A protein surface that mixes charged side chains with exposed hydrocarbon poses a double problem. A binder must cover the greasy parts closely, yet give any charge it shields from water a suitable partner. Such a site, rich in arginine, lay on a DUF1922 domain-containing protein from a Candidatus Bathyarchaeota archaeon, and the binder was an antibody Fv. Every structure and every effect on binding described here came from computation, and none was measured.

Target: MGFLILVCGKCGRPSLAREENRSRRCPYCGSLVKITRLNVVASAEDAETARELLKNIKLRRGRIRETRDPSEYY

Starting antibody: VH: EVQLVESGGGLVKPGGSLRLSCAASGYTFGPYEFHWVRQAPGKGLEWIGYITDNGLLTHYNEKFKTRFTISVDKAKNSAYLQMNSLRAEDTAVYYCTRTDGGRPALAYWGQGTLVTVSS VL: DIQMTQSPSSLSASVGDRVTITCRASEDVEKQLAWYQQKPGKVPKLLIYDASSLQTGVPSRFSGTGSGTDYTLTISSLQPEDVATYFCQQYLSLSDTFGQGTKLEIK

The predicted pose of the binder on its target:
């Protein structure tokens, strides 16, 4: 029942995915996104915690969205 | 430069628990991951799971997910492996390993700590 | 999970021989593949990352190539100190996977 926060490789927007998924459609741009080491930034055990993490990640990305360096998100 | 030292291994009876520690020293720029990998006597390498240095992402080999928990203490530059409900087949050398500078390959390896699960 | 199959499981070769060890992934790993060397009684050591990049301090006789599902580690001229078990590892997915290992011996 785990969840991942996934960053879409095409549009760059974060969204939730289930931990057991291997791929899924980005809810913003529709791209098929393979779930890989490089595009997952967080995990959570339940949906409520995952939504809180996603909210906080969206806020942080909003403040630094001019940067393209993935290492600056940590 | 980067050095990893595992501790906490030893003899434990089936059904028991152990907590392994990995103390890291040396500087690393950028994000990195701590991984745990084990090797049973005479066998190959078996990946257990990882945690990012900021603690936000953990992922496990499904084989261990219900019994093993990985954690990190950023302030102590340390990672931990909590192992519960141990079985004889968990007997192995347990390695702490780490990535370097955003590259996912396991650049640093500790010396390993032996866990023996026996009656 | 992505399965990694190494060939051969073991081999014997003479000093000076060109040695190749292969690793086949059950799906495309996009060159997210490393090779490790484990000498008898020692801990594993990273040799190659990203399929073909040589790790610092590794002798130039080691090289890696491949793409998609098929990857190769080559030792251009085998030396006595190269006696070891070699492992490949993919890190494309969240769950890392090691090959089963290839044991290399000297005749």
């Amino acid at each position: 029942m785990g969840f991942l926060i996934l960053v879409c490789g095409k549009c760059g927007r974060p969204s939730l995915a289930r931990e057991e998924n291997r791929s899924r459609r980005c809810p913003y741009c529709g791209s098929l996104v393979k779930i890989t080491r490089l595009n997952v930034v967080a995990s959570a055990e339940d949906a409520e915690t995952a939504r809180e993490l996603l909210k906080n990640i969206k806020l942080r990305r909003g403040r630094i969205r001019e940067t393209r360096d993935p290492s600056e998100y940590y | 430069e980067v050095q990893l030292v595992e501790s906490g291994g030893g003899l434990v009876k089936p059904g028991g628990s152990l907590r392994l520690s990995c103390a890291a020293s040396g500087y690393t720029f950028g994000p990195y991951e701590f991984h745990w990998v084990r090797q049973a006597p005479g066998k190959g390498l078996e990946w257990i799971g990882y945690i990012t240095d900021n603690g936000l992402l953990t992922h496990y080999n499904e084989k261990f997910k219900t019994r093993f928990t990985i954690s990190v203490d950023k302030a102590k530059n340390s990672a931990y492996l909590q192992m519960n409900s141990l079985r004889a087949e968990d007997t192995a050398v347990y390695y702490c390993t780490r990535t370097d500078g955003g590259r996912p390959a396991l650049a640093y390896w500790g010396q390993g700590t032996l866990v023996t699960v026996s009656s | 999970d992505i399965q990694m199959t190494q060939s051969p499981s073991s081999l014997s070769a003479s000093v000076g021989d060109r040695v190749t060890i292969t690793c086949r992934a059950s799906e495309d790993v996009e060159k997210q593949l490393a090779w490790y060397q484990q000498k008898p009684g020692k801990v594993p050591k990273l040799l190659i990352y990203d399929a073909s990049s040589l790790q610092t301090g590794v002798p130039s006789r080691f090289s890696g190539t491949g793409s998609g599902t098929d990857y190769t580690l080559t030792i251009s001229s085998l030396q006595p100190e190269d006696v070891a078990t070699y492992f490949c590892q993919q890190y494309l997915s969240l769950s890392d996977t090691f090959g089963q290992g290839t044991k290399l011996e000297i005749k």

Residues are numbered sequentially along each chain, without a standard antibody scheme. Antibody residues are marked heavy or light, and all others belong to the target.

In the starting model, target R37 sat among heavy E33, heavy Y50 and light D96, forming salt bridges with the acids and a backbone hydrogen bond with light L92. Heavy CDR-H2 ran alongside the target from V40 to S43, and light L94 rested on L4 and V40. Further salt bridges joined heavy K65 to E19, light E27 to R22 and light E30 to K34. This design was the first reference, the best so far, from which each variant was made and against which it was judged.

Heavy N54V/P104W was expected to hurt binding. Heavy N54 in CDR-H2 had only grazed Y74, and heavy P104 in CDR-H3 had only grazed R37 and L38. With valine and tryptophan in their places, the complex could not be modelled reliably. Such faint original contacts did not explain the loss.

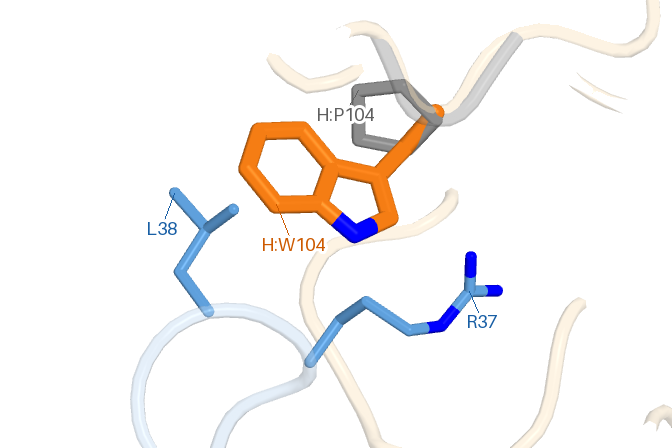
Heavy P104W is laid onto the earlier design's pose near R37 and L38, with the old side chain gray, the new one orange and target residues blue. Only one of the repeated predictions is pictured each time, with dashes for its possible hydrogen bonds; the text follows the consensus of the predictions, so the two can differ.

Heavy L57Y with light L94F came out far behind in the prediction. Heavy L57 in CDR-H2 had lain against V40, V41, A42 and S43, while light L94 in CDR-L3 had covered L4 and V40. No dependable binding mode emerged. Rigid aromatic rings may have fitted this hydrophobic patch less well than leucines, though neither mutation was tested alone.

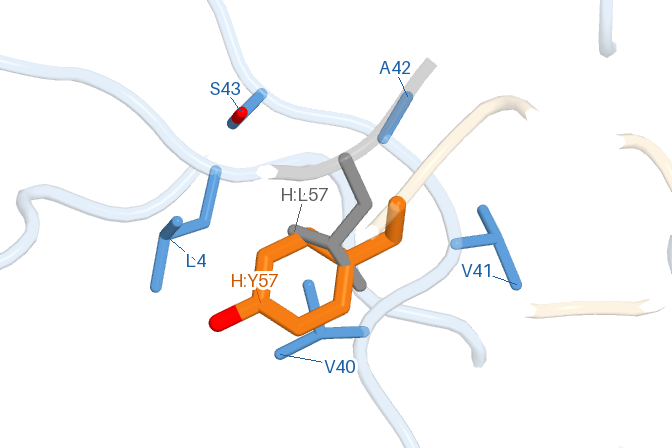
Heavy L57Y is shown with target L4 and V40 through S43.

For light L92G, the predicted effect was negative. This CDR-L3 leucine had leaned on T36 while its backbone bonded to that of R37, and the variant's placement was uncertain. Glycine can still make backbone hydrogen bonds, but it offers no side chain for packing and loosens a loop, so the leucine probably helped hold that pairing in position.

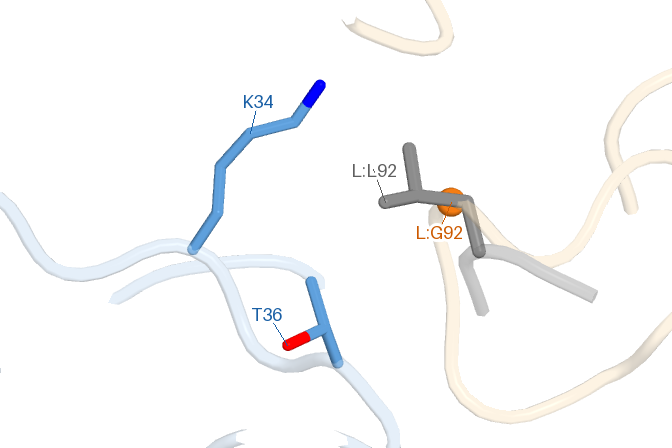
Light L92G is shown beside target K34 and T36.

Light E27G was predicted to be damaging. The CDR-L1 glutamate had formed a salt bridge with R22, and with glycine the model found no convincing arrangement. Losing the charge pair was a likely cause, perhaps compounded by a more flexible loop.

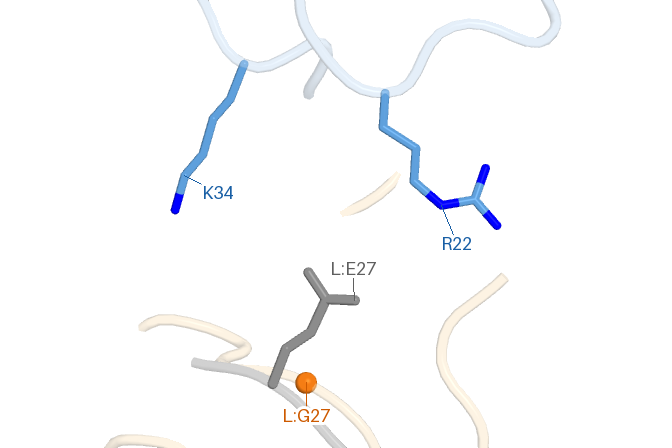
Light E27G is shown with target R22 and K34.

Heavy N54D with light L94P fell behind in the prediction. Heavy N54 had been marginal, just reaching Y74, whereas light L94 had covered L4 and V40. The new complex was too uncertain to interpret. Proline has less reach than leucine and restricts the backbone, which may have disturbed CDR-L3, but the added acid could also have contributed.

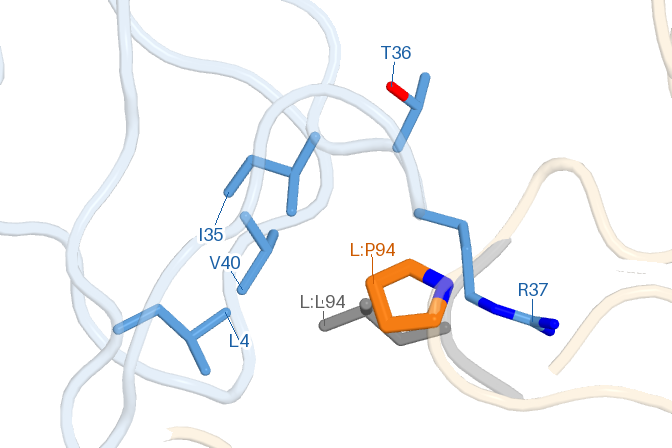
Light L94P is shown with target L4, I35, T36, R37 and V40.

Light D28L/E30T was expected to hurt. Both CDR-L1 acids had been near K34, light E30 in a salt bridge and light D28 in glancing contact. No trustworthy geometry resulted. Neutral replacements presumably left the lysine without an attractive charge nearby. The starting design remained the reference.

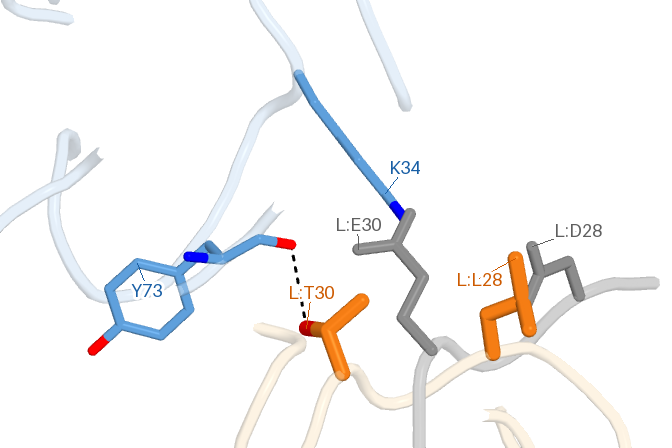
Light E30T and D28L are shown with target K34 and Y73.

Heavy L56E came out far ahead in the prediction. The CDR-H2 leucine had rested on A42. Glutamate preserved the backbone hydrogen bond to S43 but reached toward the target helix, packing against L53 and forming a salt bridge with R60. Its methylene groups could meet a hydrophobic neighbour while its tip met the charge, which probably explained the gain despite the loss of the hydrogen bond from heavy H59 to E19. This variant became the reference.

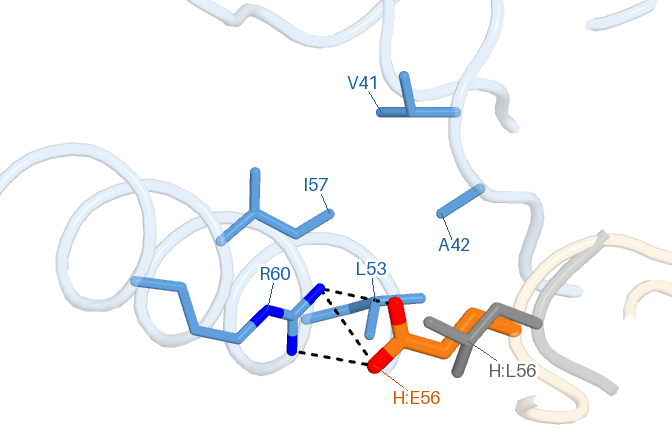
Heavy L56E is shown with target V41, A42, L53, I57 and R60.

The predicted effect of heavy E56L/P104L was strongly negative. Leucine at heavy 56 kept the S43 backbone bond but gave up L53 and R60. Heavy L104 packed against R37 and L38, where proline had only brushed R37. Heavy P31 also reached Y74, and heavy H59 regained its bond to E19. Evidently these additions could not replace the contacts with the helix.

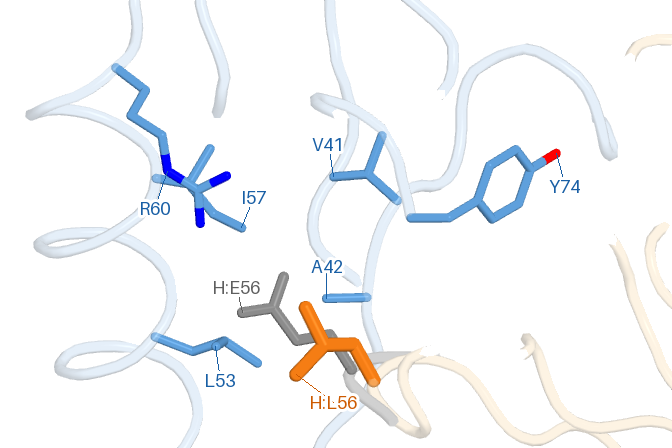
Heavy E56L is shown with target V41, A42, L53, I57, R60 and Y74.

Heavy G102R/P104F with light D96Q was predicted to be advantageous. Phenylalanine extended CDR-H3 onto R37 and L38, while heavy 102 made no lasting contact as either glycine or arginine. In CDR-L3, glutamine exchanged the salt bridge with R37 for a hydrogen bond. With heavy E33 available to balance the arginine, closer packing and a neutral partner may have served better than another acid. No single mutation could be credited, and all three entered the reference.

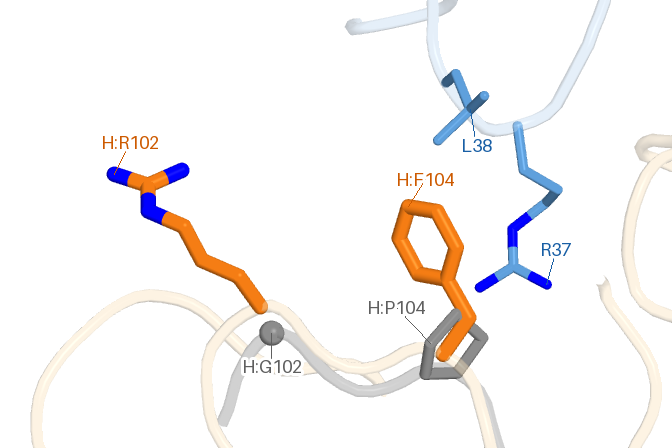
Heavy P104F and G102R are shown with target R37 and L38.

Heavy F104L with light Q32Y was expected to help. The smaller leucine stayed against R37 but released L38. That residue was now covered by the CDR-L1 tyrosine, where glutamine had scarcely reached it. The two chains seemed to divide the work, with a broad ring suiting the exposed target leucine. Both mutations were carried into the reference.

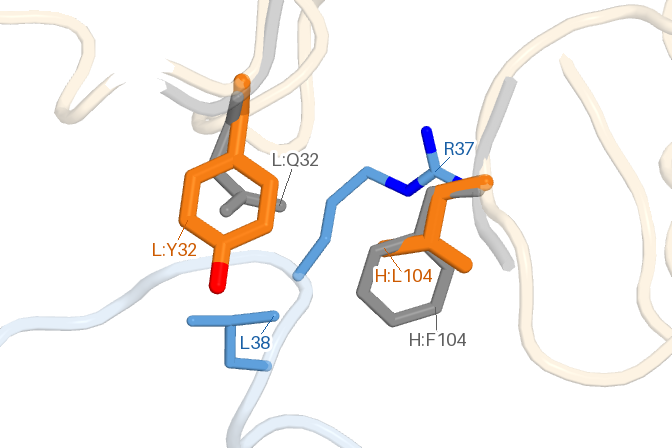
Heavy F104L and light Q32Y are shown with target R37 and L38.

Heavy P31E was predicted to be tolerated, with essentially no change. Neither proline nor glutamate at this CDR-H1 position held a contact with the target. An extra acid apparently offered little without a basic partner in reach, and the reference was kept.

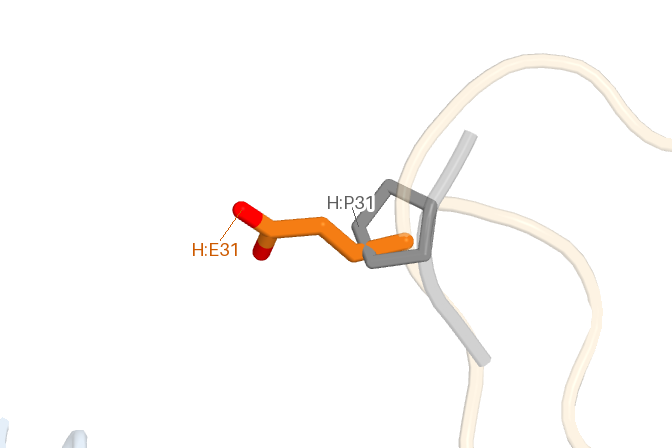
Heavy P31E is shown with no target residue close enough to be drawn.

Heavy E56L/L104P was expected to hurt badly. Heavy L56 returned to A42 and kept the S43 bond, but lost L53 and R60. Proline at heavy 104 replaced packing on R37 with a backbone hydrogen bond to it. Both reversions may have mattered, although the large effect of the earlier lone change at heavy 56 pointed to the missing glutamate.

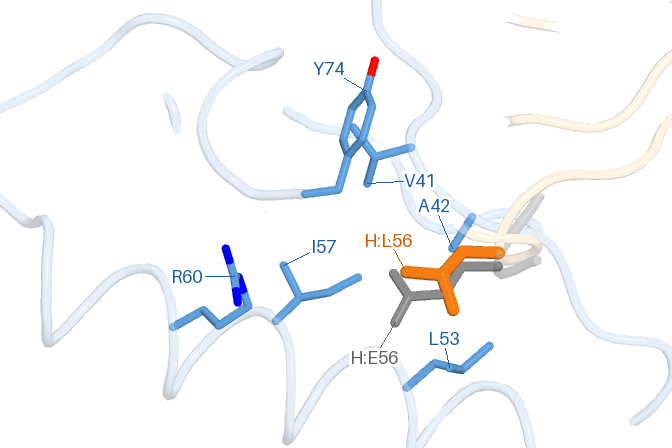
Heavy E56L is shown among target V41, A42, L53, I57, R60 and Y74.

For heavy E33Q/E56N/H59R, the prediction was sharply negative. Heavy Q33 in CDR-H1 reduced the salt bridge with R37 to a hydrogen bond. Heavy N56, short and neutral, kept only the S43 backbone bond. Heavy R59 in CDR-H2 formed a salt bridge with E19 in place of histidine's hydrogen bond and packing. Elsewhere, heavy L104 gained a backbone bond to R37 and light L94 slipped off L4. The new charge pair seemingly could not repay the removal of acids from R37 and R60.

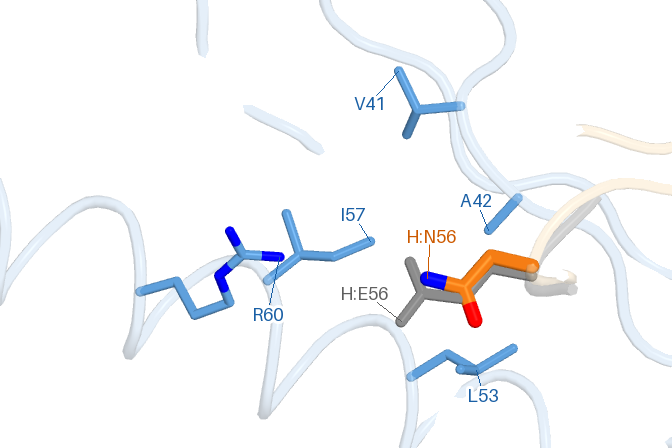
Heavy E56N is shown with target V41, A42, L53, I57 and R60.

Heavy H59Y with light E27W/Y32F was predicted to be severely damaging. Heavy Y59 still lay against E19 but lacked histidine's hydrogen bond, and light W27 only skimmed R22, where glutamate had formed a salt bridge. Light F32 continued to cover L38, so that packing did not require the hydroxyl. The lost polar interactions were the likelier cause, consistent with the result for light E27G.

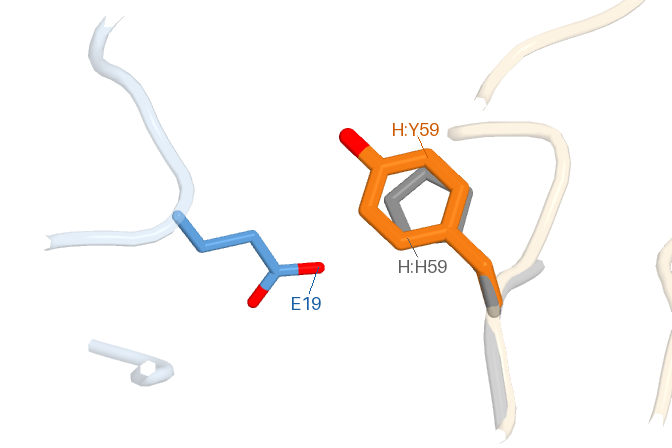
Heavy H59Y is shown beside target E19.

Light D28W/S93W/L94S trailed far behind in the prediction. Light D28 and S93 had made only slight contact with K34 and R37, respectively, but light L94 had been seated against L4, R37 and V40. The variant could not be positioned with any certainty. Small, polar serine probably left that patch uncovered, and the tryptophans may have crowded the loops.

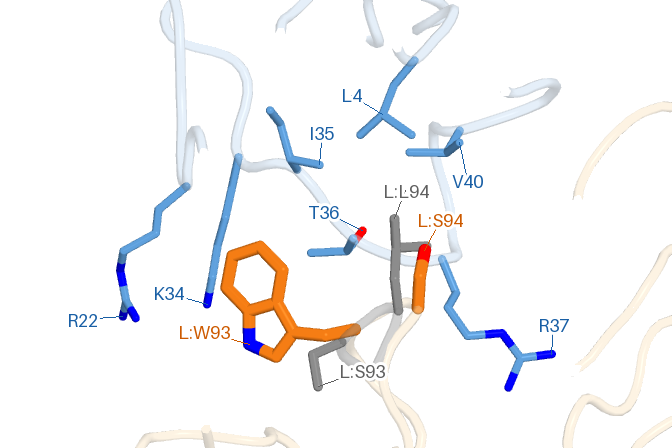
Light L94S and S93W are laid onto the earlier design's pose near target L4, R22, K34, I35, T36, R37 and V40.

Heavy E33D/E56I/L104F had a large negative predicted effect. The shorter heavy D33 retained the salt bridge with R37, and heavy F104 added packing on L38, but light Q96 lost its hydrogen bond and packing with R37. Heavy I56 kept the S43 bond and settled on A42, abandoning L53 and R60. As with leucine, hydrocarbon alone appeared a poor substitute for glutamate there, though the rearrangement around R37 may also have been costly.

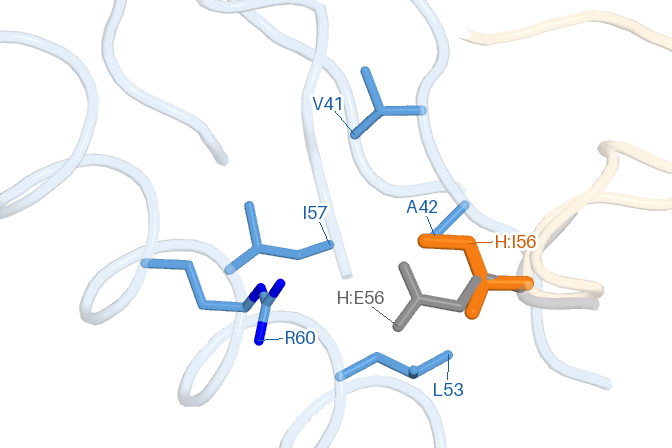
Heavy E56I is shown with target V41, A42, L53, I57 and R60.

The best design overall carried heavy L56E/G102R/P104L and light Q32Y/D96Q. It came out far ahead of the start in predicted binding, and its interface was modelled with confidence.

Final antibody: VH: EVQLVESGGGLVKPGGSLRLSCAASGYTFGPYEFHWVRQAPGKGLEWIGYITDNGELTHYNEKFKTRFTISVDKAKNSAYLQMNSLRAEDTAVYYCTRTDGRRLALAYWGQGTLVTVSS VL: DIQMTQSPSSLSASVGDRVTITCRASEDVEKYLAWYQQKPGKVPKLLIYDASSLQTGVPSRFSGTGSGTDYTLTISSLQPEDVATYFCQQYLSLSQTFGQGTKLEIK

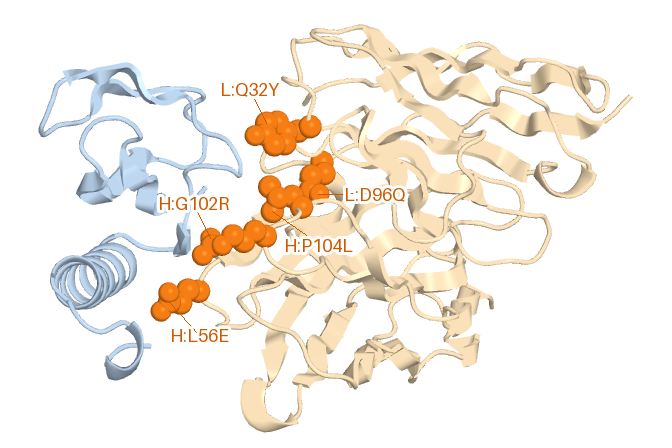
The whole final complex is shown with the target pale blue, the antibody pale orange and the side chains that differ from the start as orange spheres.

The predictions most clearly favored glutamate at heavy 56, where it could pack on L53 and pair with R60 while its backbone bonded to S43. Around R37 they favored an acid at heavy 33, neutral glutamine at light 96 and leucine at heavy 104, with an aromatic ring at light 32 covering L38, although these choices were tested only in combinations. Leucines at heavy 57, light 92 and light 94 supplied the packing against V40 through S43, T36 and L4. Acids at light 27 and 30 matched R22 and K34, while heavy H59 and K65 engaged E19.

The changes to avoid, by these predictions, were removing the acid that faced R60, stripping the acids from CDR-L1, and replacing the packing leucines with glycine, proline, serine or bulky rings. Adding an acid out of the target's reach brought no predicted benefit. The modelled site favored charges placed directly against their partners, with well-fitted hydrophobic side chains between them.